# Fitting a minibinder to an IPExxxVDY family protein

The target, an IPExxxVDY family protein from Bacteroidota (possibly one domain of it), posed a problem of mixed chemistry. Its site placed tyrosine and leucine among charged side chains, next to a loop with exposed backbone. A 63-residue minibinder had to cover the nonpolar surface while satisfying the polar groups around it. All structures and binding outcomes here were computed, not measured.

Target: MRNSQKITRIHLSVNEQDFPVVFGIVTPDPDYKLSLKLNKKLNISLRNTNPVEFRDDESNMFIFSKFADTSSSPDSIFQLVSNRSGKNFLLKKLKNIDYLLIINDPGKNIRPENVLLQLREIESVTGVFNIEFKTLKDRNLKYLV

Starting binder: SVEEAEDEAEELAKSYRESGIDDEEAQETYEDLDELLDLNPTAKSLDHAIKDLREAIERARSQ

Modelled complex:
Amino acid sequence: MRNSQKITRIHLSVNEQDFPVVFGIVTPDPDYKLSLKLNKKLNISLRNTNPVEFRDDESNMFIFSKFADTSSSPDSIFQLVSNRSGKNFLLKKLKNIDYLLIINDPGKNIRPENVLLQLREIESVTGVFNIEFKTLKDRNLKYLV
Amino acid sequence: SVEEAEDEAEELAKSYRESGIDDEEAQETYEDLDELLDLNPTAKSLDHAIKDLREAIERARSQ
């Protein structure tokens, strides 16, 4: 019974077509200051976690800081990832973006338009853009789970 | 090491609390450092926050 396989096509409610809500943030703030301000503004608990790390084809090491909150809401995961490390960019097609705020919200409890307005209220934030990952073609998207 | 940076941050925070400095920028910078200690900080982020608070204290004392 447990091992039976059905050839029936199953429509999954959550798949690669349900991309996270993503905001690009422009600010002179260092990552920890932005994280503190986001925690207060969005009532979340971003904490420093393992960075995004990888090597390119020439064995150059790249490290981009990450803060995450997996506990403030049972249905939502918040991640703040630096898009810049020195002269390097995680998503090279987004050269004017300092940070990516990535919100996995499968329950649709987050209203993106409200988050956008909240982010723009932060005094040190000089730009906020809703970014459509589904249309962004960058090979490094695979590091942003 | 992050442990050395945490010790320095705690020492600086204590010194600030005992200083009697009444300055809005210094207080805000202190609160950022104190809150950062609870966010699993890196040594780099602590060094930055420590530097910011030392500079804010210096500015406050020069007035």

## 1. T29E

T29, in the binder's second helix, had no steady target contact. Probably, the prediction suggested, T29E left the binder holding on more tightly. E29 formed a salt bridge with target K33, as did binder D32, so added charge pairing likely explained the gain. This mutant became the current lead.

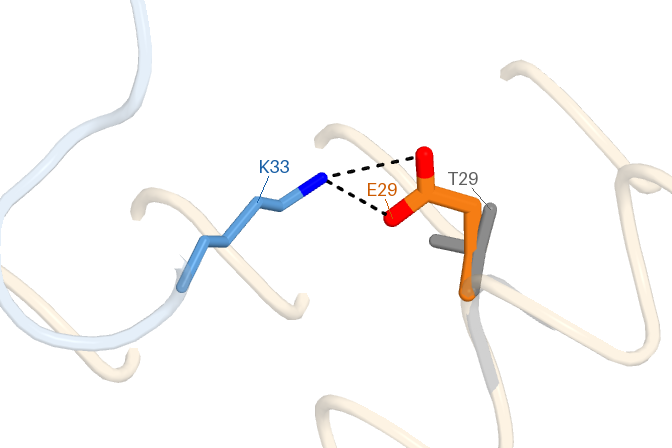
T29E beside target K33, with the old side chain gray, the new one orange and target residues blue. These views use one predicted model apiece and draw its polar contacts as dashes; the text counts only contacts that most of the models share.

## 2. L39Y

Binder loop residue L39 rested against target L36 and R47, and its backbone hydrogen-bonded to that of target N48. The L39Y mutant was predicted to bind far less tightly than the current lead. No reliable bound arrangement emerged; perhaps the aromatic ring fitted poorly where leucine had sat.

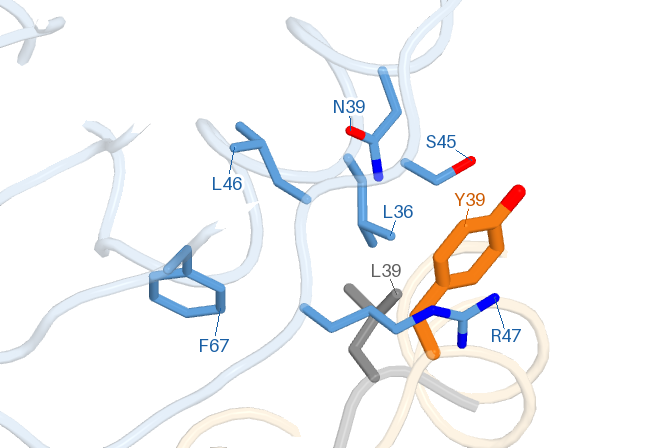
L39Y with target L36, N39, R47 and nearby residues.

## 3. H48R

H48, in the binder's third helix, lay against target Y32 and hydrogen-bonded to it. Changed to arginine, it was expected to leave binding much weaker. The binder found no convincing placement, suggesting that a long, flexible cation could not replace the compact ring.

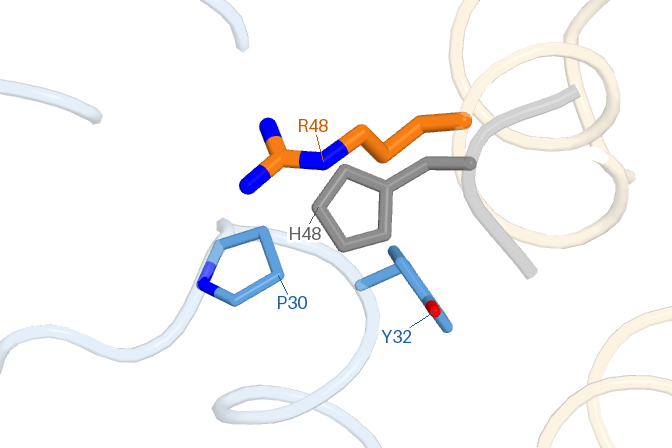
H48R with target P30 and Y32.

## 4. D32E

Binder D32, in the second helix, paired with target K33 and touched target L36. On prediction, D32E seemed to hurt binding. E32 kept both contacts and also leaned on K33, so the contacts did not explain the decline.

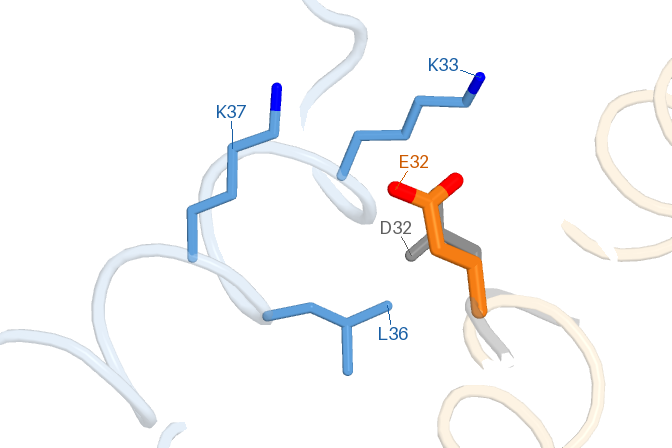
D32E with target K33, L36 and K37.

## 5. D52H

Binder D52, in the third helix, formed a salt bridge with target K33. D52H probably tightened binding, according to the prediction. H52 had no lasting target contact, but binder H48 now met target P30. With E29 and D32 already serving K33, another carboxylate may have been dispensable. D52H was carried forward.

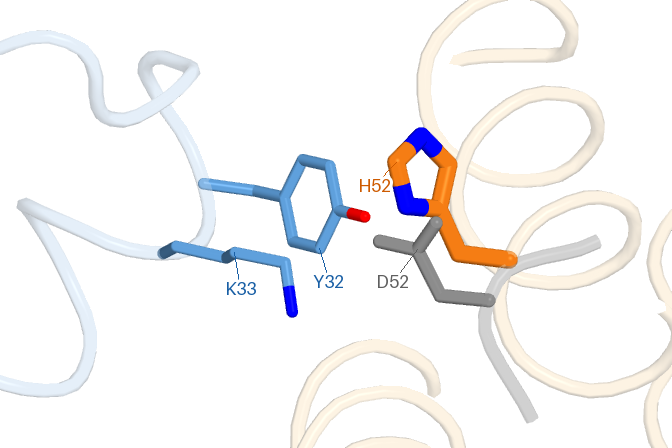
D52H with target Y32 and K33.

## 6. A49H

Binder A49, in the third helix, sat against target Y32 and hydrogen-bonded to it through its backbone. The A49H mutant was computed to bind far more weakly than the current lead. It gave no trustworthy complex, plausibly because a ring could not fit in a methyl group's space.

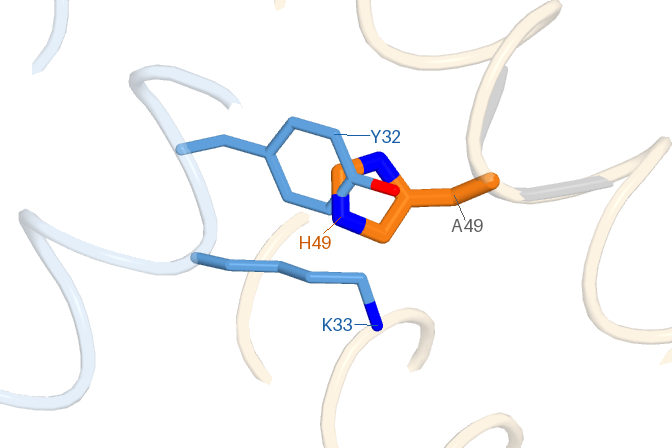
A49H, laid onto the earlier design's pose, with target Y32 and K33.

## 7. E35L

Binder E35, in the second helix, touched target L36 and made a salt bridge with target K40. With E35L, the binder was expected to bind more strongly. L35 gave up the bridge and kept the L36 contact. Leucine against leucine was presumably worth more than an exposed ion pair, which competes with water. The mutation joined the current lead.

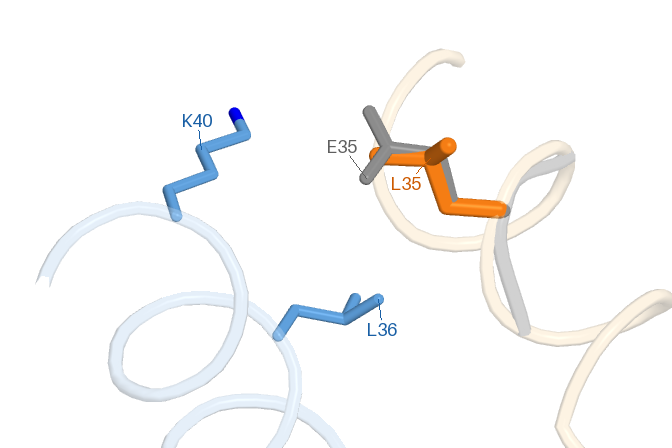
E35L with target L36 and K40.

## 8. L39Y

L39Y was made again, now alongside D52H and E35L. Here binder L39 touched target L36 and shared a backbone hydrogen bond with target N48. The mutation appeared to hurt predicted binding badly. Y39 kept both contacts and added target S45 and R47, so no lost contact explained the result; the ring may simply have had an unsuitable shape.

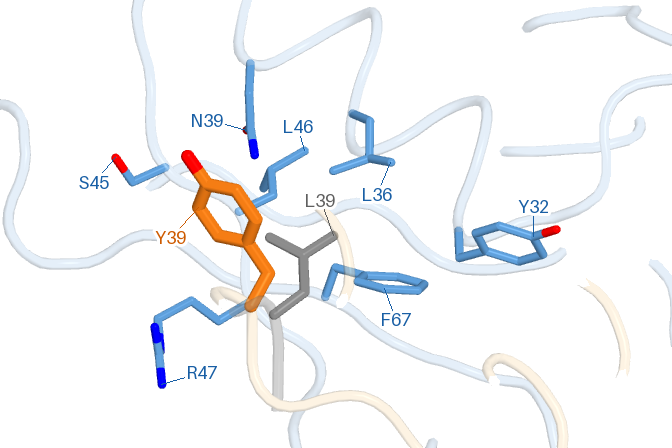
L39Y with target Y32, L36, R47 and nearby residues.

## 9. E29D

Binder E29 held its salt bridge with target K33. E29D, by the prediction, probably loosened binding greatly. D29 hardly reached K33. The charge was unchanged but the side chain was one methylene shorter, so reach likely mattered.

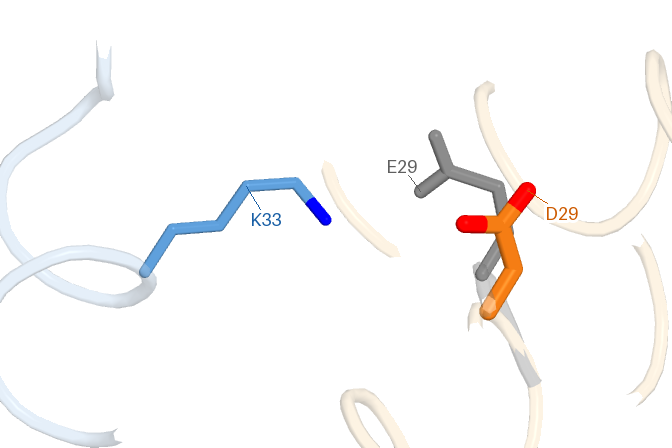
E29D with target K33.

## 10. D38W

Binder D38, in the second helix, hydrogen-bonded to target R47 through its backbone. The D38W mutant was modelled as binding far less tightly than the current lead. That bond survived, but binder L39 lost target L36 and binder H48 lost target P30. Tryptophan may have disturbed the binder's seating while gaining no contact itself.

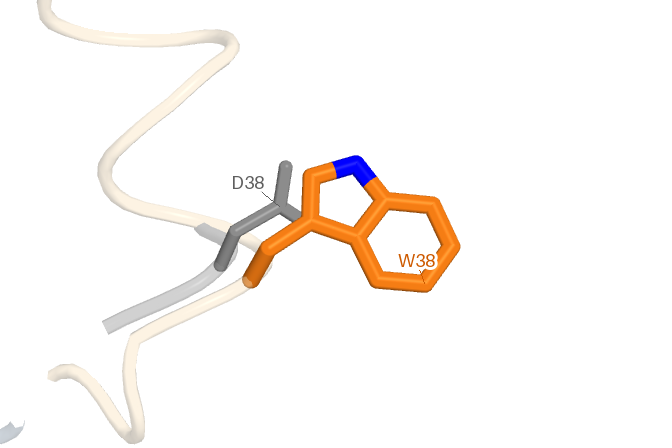
D38W, with no target residue close enough to be drawn.

## 11. S45Q

Binder S45, in the third helix, touched target Y32. Given S45Q, the binder was expected to hold the target more strongly. Q45 kept Y32, lay against target D31, and hydrogen-bonded to D31 and target N48. Binder L39 and N40 also gained backbone hydrogen bonds to N48. The longer amide seemed to link the target's helix and loop, and S45Q entered the current lead.

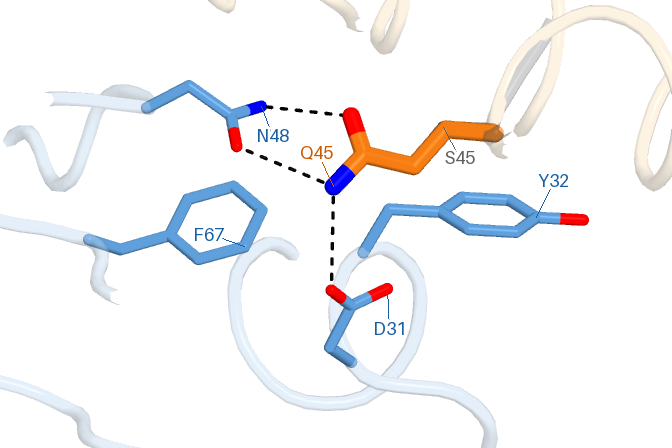
S45Q with target D31, Y32, N48 and F67.

## 12. L39H

Binder L39 still touched target L36, with its backbone bonded to target N48. L39H looked very damaging to predicted binding. H39 kept the backbone-to-backbone bond but lost the other hydrogen bond to N48, and touched target R47 instead of L36. Together with tyrosine, histidine suggested that this position preferred an aliphatic side chain to a ring.

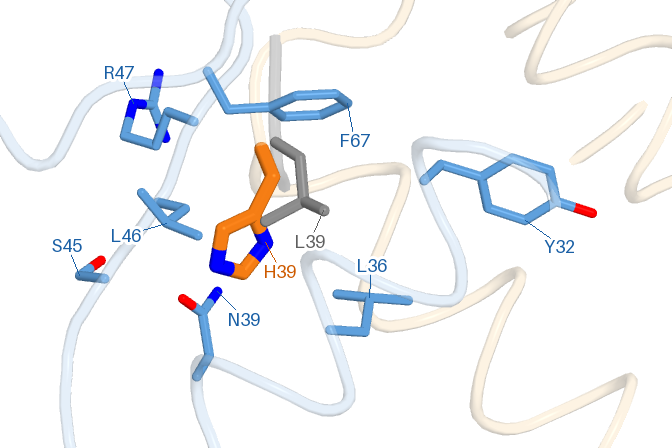
L39H with target L36, R47 and nearby residues.

## 13. A49I

Binder A49 nestled against target Y32. The prediction was that A49I probably left binding far weaker. I49 still touched Y32, but binder D32 switched from target K33 to K40, binder Q45 stopped resting on target D31, and binder L39 lost a hydrogen bond to target N48. New contacts, from binder L36 to target L36 and binder L39 to Y32, did not compensate. As with histidine, extra bulk likely displaced the binder.

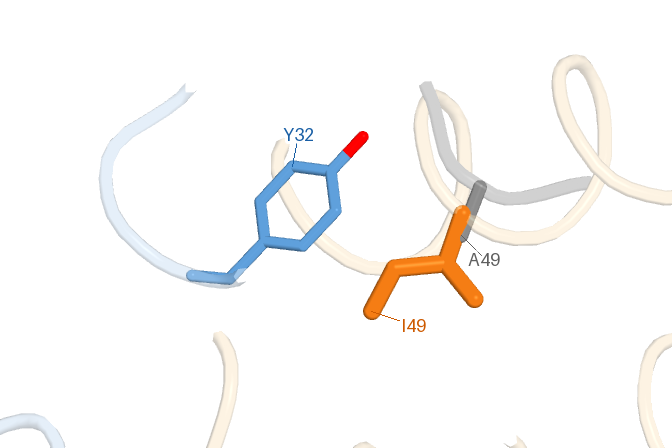
A49I with target Y32.

## 14. T42Y

Binder loop residue T42 only grazed target N48. The T42Y mutant was predicted to bind much less tightly than the current lead. Y42 touched target N48, P51 and S65 and hydrogen-bonded to the backbone of target T49 and K66. These added contacts left the decline unexplained.

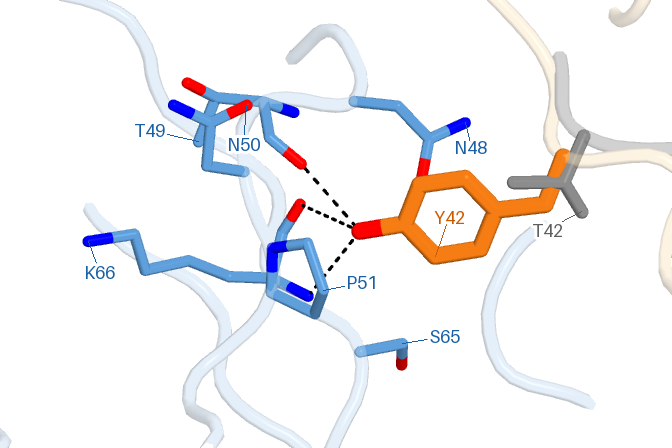
T42Y with target N48, T49, P51, S65, K66 and N50.

## 15. Q45F

Binder Q45 hydrogen-bonded to target D31 and N48 and lay against D31 and Y32. With phenylalanine there, binding was expected to be far weaker. No dependable complex was found. A phenyl ring cannot make the amide's hydrogen bonds, which probably made it a poor neighbor for these polar groups.

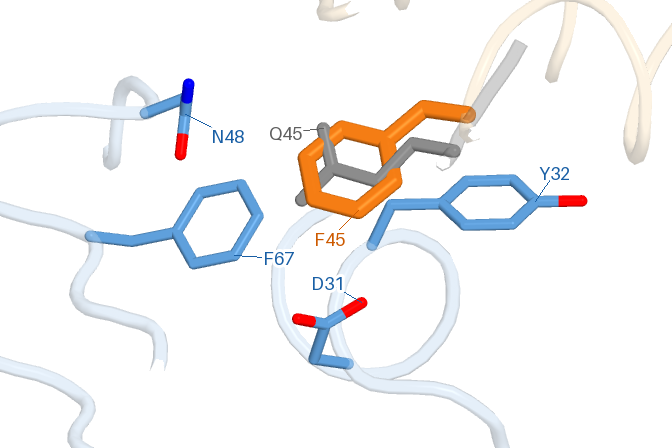
Q45F with target D31, Y32, N48 and F67.

## 16. P41K

Binder loop residue P41 made only glancing contact with target N48. P41K seemed to harm predicted binding severely. The bound arrangement became uncertain, perhaps because proline had restrained the loop that presented binder L39 and N40 to the target.

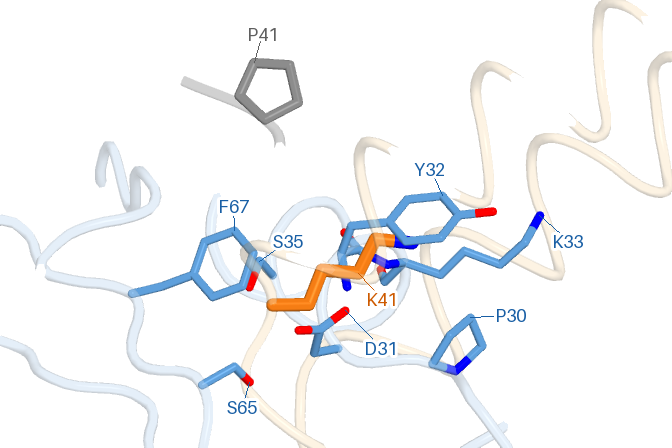
P41K, laid onto the earlier design's pose, with target P30, D31, Y32, K33 and nearby residues.

## 17. P41H

P41H replaced the same binder proline at the fringe of target N48. It probably weakened binding greatly, the prediction indicated. Again no credible placement emerged. Similar results from unlike side chains pointed to the loss of proline's rigidity as the likely cause.

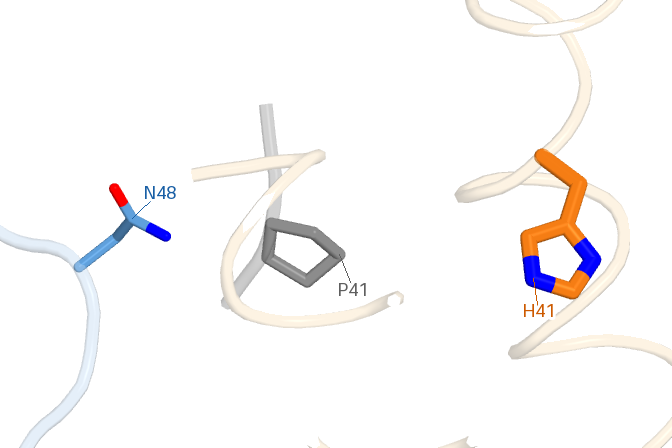
P41H, laid onto the earlier design's pose, with target N48.

## What this target wants from a binder

The best design combined T29E, D52H, E35L and S45Q. It was predicted to bind far better than the starting binder, with a confidently modelled interface.

Final binder: SVEEAEDEAEELAKSYRESGIDDEEAQEEYEDLDLLLDLNPTAKQLDHAIKHLREAIERARSQ

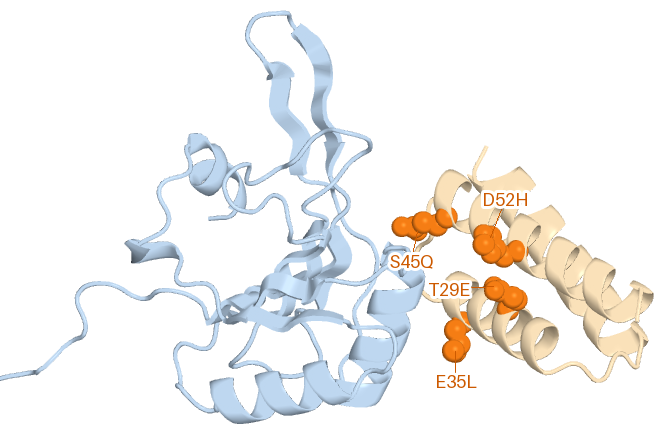
The final complex, with the target pale blue, the binder pale orange and side chains that differ from the start as orange spheres.

The predictions favored acids of the right length facing target K33: glutamate at binder position 29 and aspartate at 32. They favored leucines at binder positions 35 and 39 against target L36. Around target Y32 sat binder L36, the ring of H48 and the small A49, while glutamine at binder position 45 linked target D31 and N48. The backbone of binder residues 38 to 40 held target R47 and N48, probably supported by binder P41.

The predictions argued against rings at binder positions 38, 39, 42 and 45, arginine at 48, extra bulk at 49, and replacing proline at 41. Acids at binder positions 35 and 52 were better replaced despite their salt bridges, and added contacts alone did not ensure tighter predicted binding.